# Fitting a nanobody to a mixed apolar and charged surface

A site that mixes apolar and charged side chains poses two problems at once: a binder must cover the oily surface closely, yet compensate any polar group that it takes out of water. The regulator of nucleoside diphosphate kinase from Planctomycetia presented such a site, with leucine, phenylalanine and proline lying among arginine, glutamate and aspartate.

Target sequence: MTSQIVAVTRVDLQRLQTLLQSEFAVALGGGRSHLTELDNALSRASVVESEEMVPDVVTMNSTVELLDLDRNDAETYTLVYPDEACIAEGKLSILSPLGAAVFGRRVGQSVSLHLLHCKTNKRVTRIYFQPERAGAFQL

Starting nanobody: EVQLVESGGGLVQPGRSLTLSCAASGFTVSNVPMGWYRQAPGKQRELVAAIYGAASNPADSVKGRFTISRDNAKNSIYLQMNSLRPEDTALYYCAALSMKRPTRIYWGQGTQVTVSS

Backbone model:
Amino acid sequence: MTSQIVAVTRVDLQRLQTLLQSEFAVALGGGRSHLTELDNALSRASVVESEEMVPDVVTMNSTVELLDLDRNDAETYTLVYPDEACIAEGKLSILSPLGAAVFGRRVGQSVSLHLLHCKTNKRVTRIYFQPERAGAFQL
Amino acid sequence: EVQLVESGGGLVQPGRSLTLSCAASGFTVSNVPMGWYRQAPGKQRELVAAIYGAASNPADSVKGRFTISRDNAKNSIYLQMNSLRPEDTALYYCAALSMKRPTRIYWGQGTQVTVSS
């Protein structure tokens, strides 16, 4: 599925491009189509300063509620850079299929994922914390 | 504090095998992109193999001979080097791309591999 990013902060864009365009990512890119889709979506996204980011867009370090549309069950994740990833704590890596798909989405938008031949549908229902809304621009 | 400690280097005859190890501390190896670089005298440092999650790729120059792997329990990555050639002689570095501020590659101190008769 094609990723769509409503807006990205300049800071997040620079950090994500460093990650996705690194020699590591180039060496590993052949097996990770969701990261190619993320990189392409970033190149098309509107770039804003952190102070200008609207509060209902999923940014890096946002804590979001996702509704599993197939199970009607809510899940809470904090979308993080890879170093901080910890599924047991709900810290979802941007490099994961789900993390890449939800980044830059707006509250109310849905994403579809294909994992191990299964299609999974999720909707972003809330953002409990967005660094930009909270003025936590160092995140 | 992030630290990467390489081991397993040495002098080896052409055609033989060697396994390099990199023990990591300060982060979980499965979380970040990692790899092995090498630098021969007078040459630029080059990526030899990369690993992240379930994906791994050796560089074209060593494809079929070198394999990168990870052991999460030991928080370590490895480079299995088979069919070694004199041109593989280099200082081998473990590297990890950290997205912490500042975003940068962390390097080990290196382990020397020398392939000669």
């Amino acid at each position: 599925m094609t990723s769509q990013i409503v807006a990205v902060t300049r800071v997040d864009l620079q950090r994500l491009q460093t990650l996705l365009q690194s020699e590591f990512a180039v060496a590993l890119g052949g097996g990770r189509s969701h990261l190619t889709e993320l990189d392409n979506a970033l190149s098309r996204a509107s770039v804003v300063e952190s102070e200008e980011m609207v509060p209902d867009v999923v940014t890096m370090n946002s804590t979001v509620e996702l509704l599993d549309l197939d199970r009607n069950d809510a899940e809470t994740y904090t979308l993080v850079y890879p170093d901080e990833a910890c599924i047991a704590e709900g810290k979802l890596s941007i490099l994961s299929p789900l993390g890449a798909a939800v980044f830059g989405r707006r509250v109310g938008q849905s994403v579809s994922l294909h994992l191990l031949h299964c299609k999974t549908n999720k909707r972003v229902t809330r953002i409990y914390f967005q660094p930009e809304r909270a003025g936590a621009f160092q995140l | 504090e992030v630290q990467l400690v390489e081991s397993g280097g040495g002098l080896v005859q052409p055609g033989r095998s060697l396994t390099l190890s990199c023990a990591a501390s300060g982060f979980t190896v499965s979380n970040v992109p990692m790899g092995w670089y090498r630098q021969a005298p007078g040459k630029q440092r080059e990526l030899v193999a990369a690993i992240y999650g379930a994906a791994s790729n050796p560089a074209d120059s060593v494809k079929g001979r070198f394999t990168i792997s990870r052991d999460n329990a030991k928080n370590s990555i490895y480079l299995q080097m088979n069919s070694l050639r004199p041109e593989d002689t280099a200082l081998y570095y473990c590297a990890a791309l950290s997205m912490k501020r500042p975003t940068r590659i962390y390097w080990g101190q290196g382990t020397q591999v020398t392939v000669s008769s």

No experiment stands behind this account, and every structure and binding outcome is a computed prediction. Residues are numbered sequentially along each chain, without an antibody scheme. Each step mutated the best design so far, called the incumbent.

## Step 1. Positions 56, 99 and 100

The binder received S to V at position 56 in CDR2 and, in CDR3, M to E at position 99 and K to H at position 100. S56 had grazed target L28, and K100 had rested on target D83. M99 had lain against target R15, L19, Y81 and P82, its backbone hydrogen-bonded to R15 and D83.

Computed binding went down sharply, and no reliable complex emerged. Burying a carboxylate in methionine's place was plausibly costly, although the three effects could not be separated.

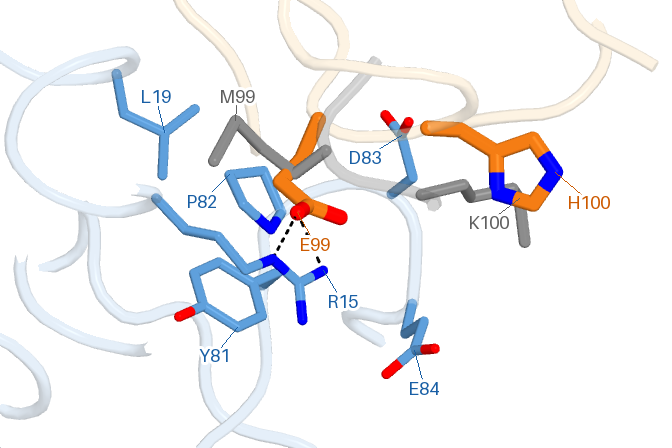
M to E at position 99 and K to H at position 100, with old side chains gray, new ones orange, and target residues including R15, L19 and D83 blue. Each close-up shows one of several predicted models, with close polar atoms joined by dashes; the text follows the consensus of the predictions, so the two can differ.

## Step 2. Position 99

The same well-connected binder methionine was changed alone, M to L at position 99.

The predicted effect was negative. Leucine still met target L19, Y81 and P82 but lost the packing against R15 and the backbone bond to D83; binder I105 also left target F24. A shorter, branched chain probably followed this surface less well than flexible methionine.

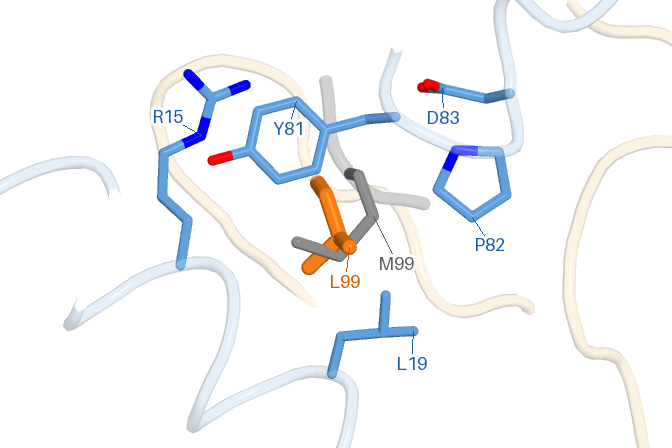
M to L at position 99, beside target R15, L19, Y81, P82 and D83.

## Step 3. Position 95

In CDR3, A to I at position 95 enlarged a residue that had only brushed target F24.

Computed binding fell steeply, leaving no trustworthy pose. There may have been too little room for a β-branched side chain.

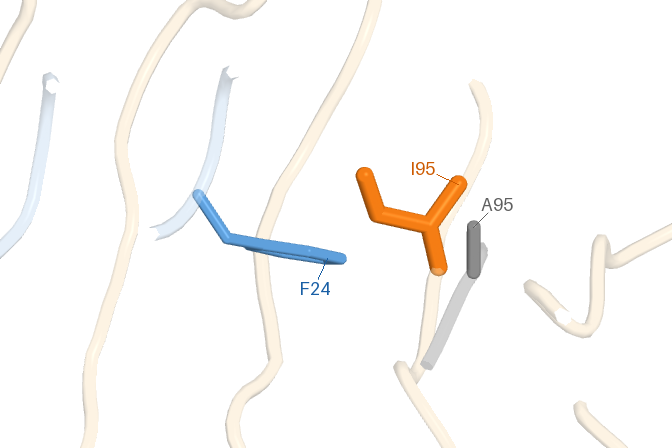
A to I at position 95, near target F24.

## Step 4. Position 57

N to F at position 57 replaced a CDR2 amide that had hydrogen-bonded to the backbone of target A27.

Computed binding went down. The ring lay against A27, a contact that in this design apparently did not repay the lost bond.

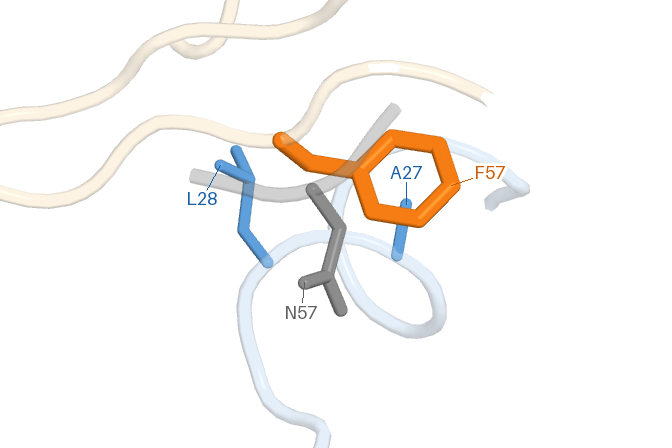
N to F at position 57, with target A27 and L28.

## Step 5. Positions 31, 98 and 99

This step combined N to S at position 31, S to I at position 98 and M to L at position 99. In CDR1, N31 had touched target D83 and bonded to the A85 backbone. Binder S98 and the M99 backbone had both hydrogen-bonded to D83.

The predicted effect was strongly negative, and the binder could not be placed with confidence. Disturbing three partners of one aspartate may have been too much.

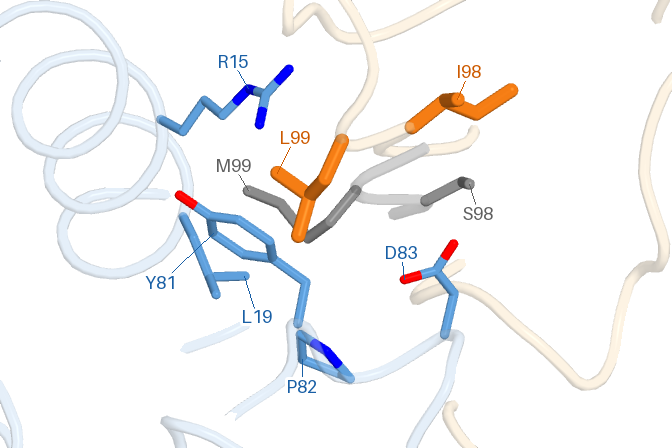
M to L at position 99 and S to I at position 98, near target R15, Y81 and D83.

## Step 6. Position 33

P to I at position 33 altered a CDR1 residue that had rested against target F24.

Computed binding went up, and this variant became the incumbent. Isoleucine reached both F24 and target P82, and binder Y52 gained a hydrogen bond to the P82 backbone. Bridging two apolar residues seemingly outweighed the loss of contacts from binder V32, S98 and K100 to target D83.

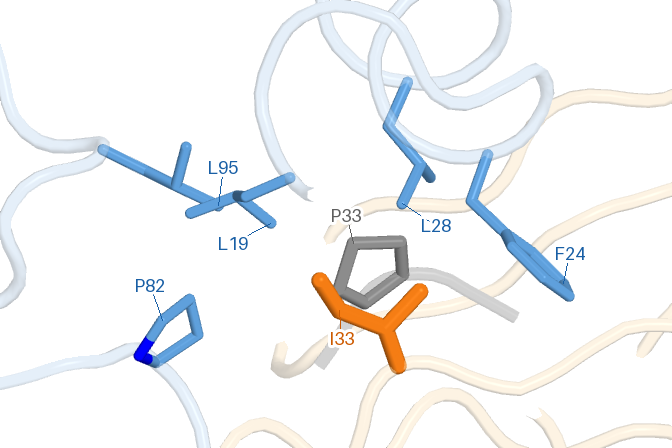
P to I at position 33, among target L19, F24, L28, P82 and L95.

## Step 7. Position 52

Y to F at position 52 removed a hydroxyl from CDR2. The tyrosine had bonded to the backbone of target P82 and packed against target P82 and L95.

The predicted effect was negative. Phenylalanine kept only the P82 packing, although binder T103 gained a hydrogen bond to target R15. The hydroxyl probably helped to seat a ring at this position.

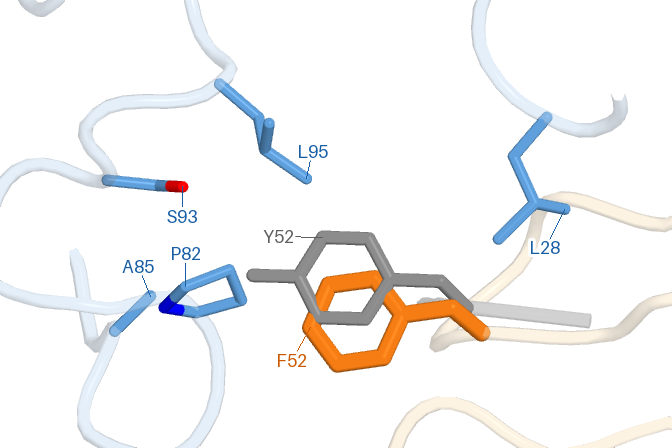
Y to F at position 52, near target L28, P82 and L95.

## Step 8. Positions 31, 33 and 101

The mutations were N to Y at position 31, I to M at position 33 and R to S at position 101. N31 had touched target D83, and I33 target F24 and P82. In CDR3, R101 had bonded to the backbone of target Q138 and L139 while lying near the like-charged R15.

Computed binding dropped. Y31 stayed on D83, and S101 scarcely reached R15. M33 met target L19, F24 and A25 but left P82, to which binder Y52 also lost its bond. These losses, with those of the arginine, may have exceeded any relief from charge repulsion.

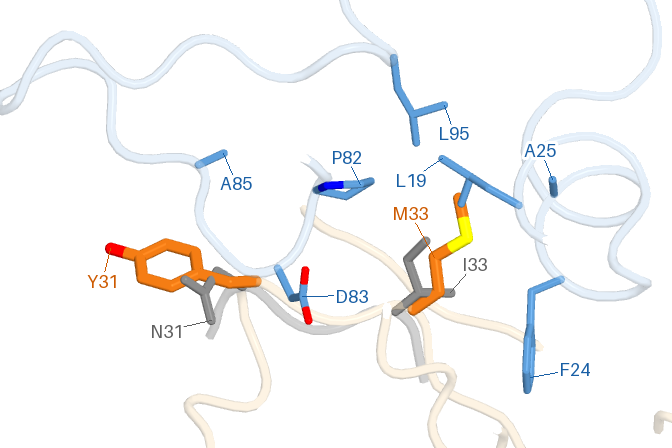
I to M at position 33 and N to Y at position 31, with target F24, A25, P82 and D83.

## Step 9. Position 99

M to L at position 99 was now made with I33 present. Methionine had contacted target R15, L19, Y81 and D83.

Computed binding went far down. Leucine again gave up the R15 packing and the backbone bond to D83, suggesting the same mismatch of shape. Binder K100 gained a salt bridge to D83 and R101 reached target V11, so the contacts did not explain the size of the fall.

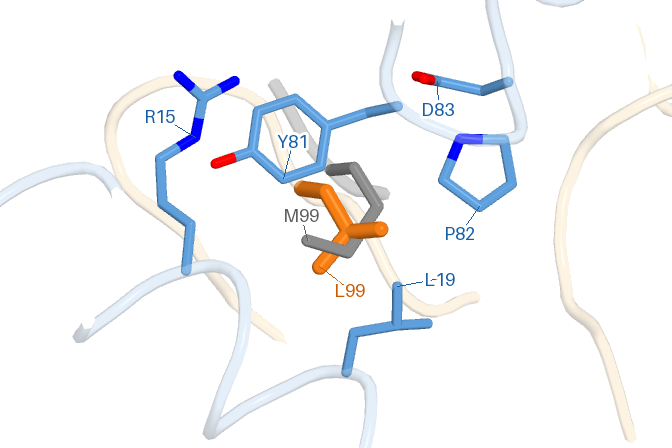
M to L at position 99, among target R15, L19, Y81, P82 and D83.

## Step 10. Position 54

A to D at position 54 put a charge on a CDR2 residue with no persistent target contact.

The predicted effect was neutral, and the incumbent stayed. Aspartate found no lasting partner either and presumably remained in water.

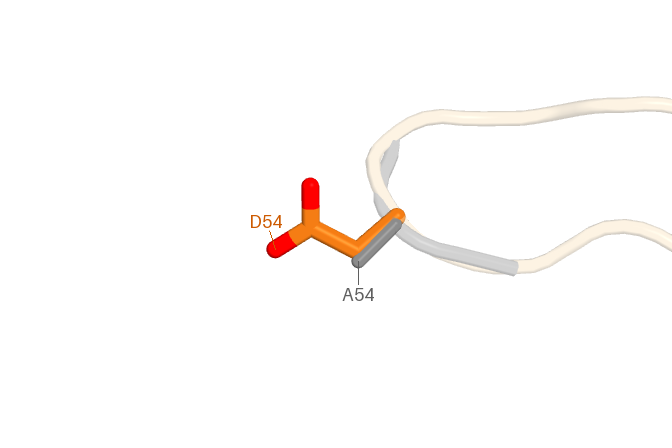
A to D at position 54, with no target residue close enough to draw.

## Step 11. Positions 31, 56 and 97

N to W at position 31 came with S to K at position 56 and L to T at position 97. N31 had touched target D83, S56 had skimmed target L28, and L97 in CDR3 had covered target L19 and F24.

A large negative effect was predicted, with no dependable pose. Lost apolar cover was one possible cause, but the added bulk or charge could also have contributed.

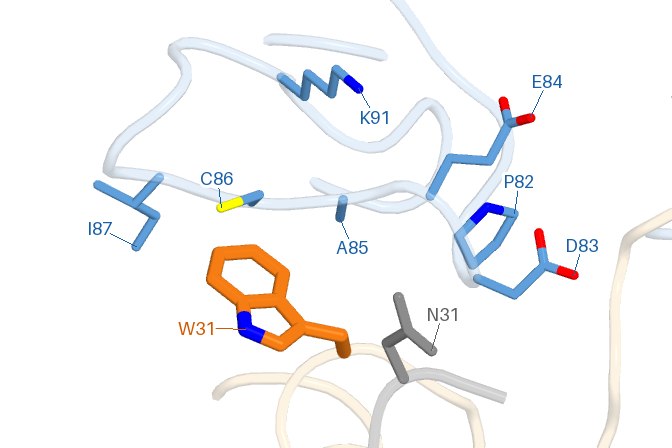
N to W at position 31, near target P82, D83, A85 and I87.

## Step 12. Position 32

V to Y at position 32 enlarged a CDR1 residue in marginal contact with target D83.

Computed binding declined. D83 gained packing from the tyrosine, a backbone bond from binder N31 and a salt bridge from binder K100, while binder T103 left target T18. The contacts offered no clear explanation.

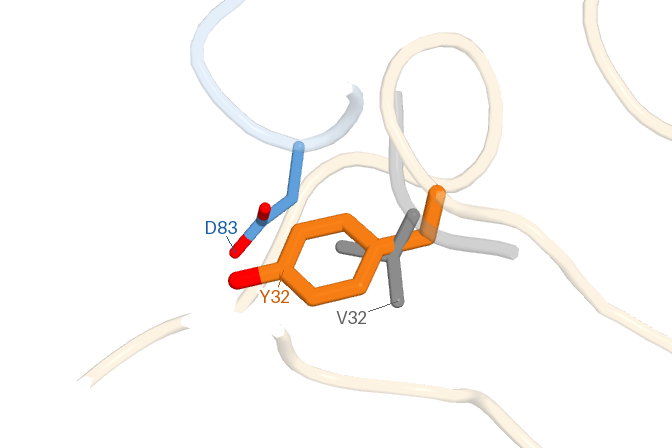
V to Y at position 32, beside target D83.

## Step 13. Positions 31, 99 and 101

This variant carried N to S at position 31, M to L at position 99 and R to K at position 101. N31 had met target D83, M99 the target patch around R15 and Y81, and R101 the target's C-terminal backbone.

The predicted effect was heavily negative, and no convincing complex formed. Leucine, already unfavorable alone, was a likely contributor.

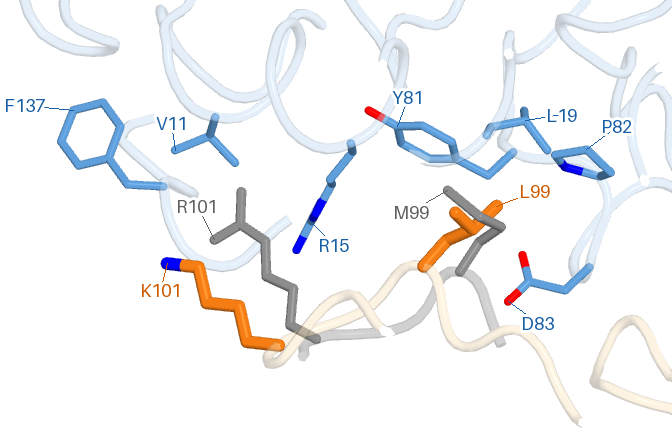
M to L at position 99 and R to K at position 101, near target V11, R15, Y81 and F137.

## Step 14. Position 57

N to F at position 57 was repeated in the I33 design, where asparagine still bonded to the backbone of target A27.

Computed binding rose, giving a new incumbent. The ring again lay on A27; binder A95 gained contact with target F24 as binder I105 lost it, and binder T103 bonded to target R15. Only position 33 distinguished this variant from that of step 4, so isoleucine may have seated the binder in a way that suited the ring.

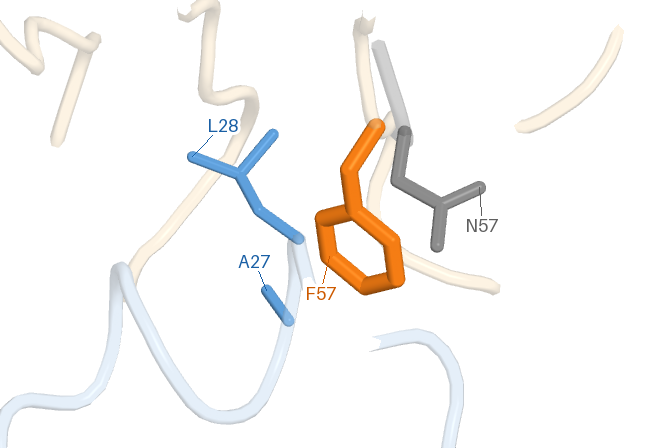
N to F at position 57, beside target A27 and L28.

## Step 15. Positions 31, 52 and 54

N to S at position 31 accompanied Y to G at position 52 and A to D at position 54. In the incumbent, N31 had bonded to the backbone of target P82, D83 and A85. Y52 had engaged target P82 and L95, and A54 had lacked a steady partner.

The predicted effect was positive, and all three mutations were kept. S31 and G52 made only glancing contacts, but binder G53 formed a backbone-to-backbone bond with P82. Binder D54 formed another with A85, touched target C86 and bonded to the target I87 backbone. Binder I33 gained contact with D83 as M99 lost it. Removing the ring perhaps let CDR2 approach the target's main chain, giving the previously idle aspartate a role, though no single mutation could be credited.

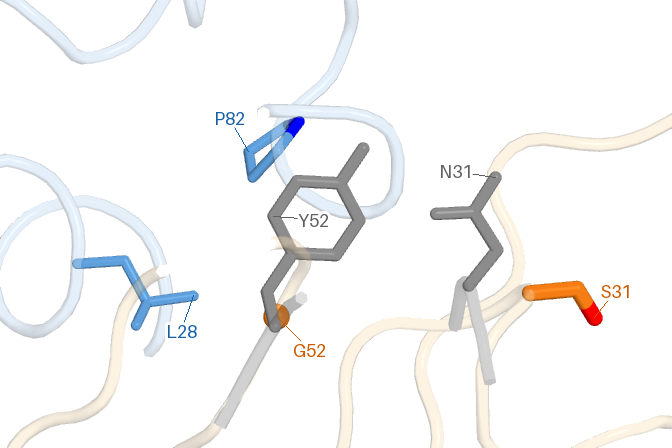
Y to G at position 52 and N to S at position 31, with the old binder laid onto the new pose beside target L28 and P82.

## The resulting design

The best design came from step 15 and carried S31, I33, G52, D54 and F57. Its computed binding was far above that of the start, and its interface was predicted with confidence.

Final sequence: EVQLVESGGGLVQPGRSLTLSCAASGFTVSSVIMGWYRQAPGKQRELVAAIGGDASFPADSVKGRFTISRDNAKNSIYLQMNSLRPEDTALYYCAALSMKRPTRIYWGQGTQVTVSS

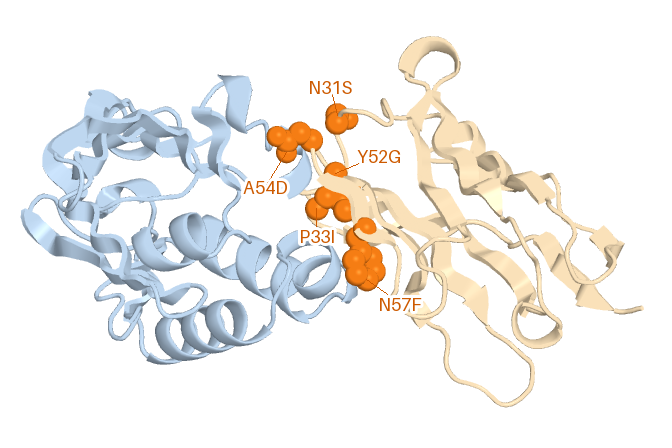
The whole final complex, with the target pale blue, the binder pale orange and side chains that differ from the start as orange spheres.

## What the target asked of a binder

The predictions favored apolar cover over target L19, F24 and L28, supplied by binder I33, L47, A50 and L97, with I33 also reaching target P82. Phenylalanine at binder position 57 helped only once I33 was present. In the framework, Y37 provided a hydrogen bond to target E23.

Along target residues 82 to 87, they favored main-chain hydrogen bonds from binder G53 and D54, obtained with small residues at positions 31 and 52. Around target R15, they preferred flexible methionine at binder position 99, accompanied by T103 and by R101, which bonded to the target F137 backbone.

The predictions argued against leucine at binder position 99, isoleucine at 95, tyrosine at 32 and phenylalanine at 52. Extra contacts to target D83, even a salt bridge, did not ensure better computed binding.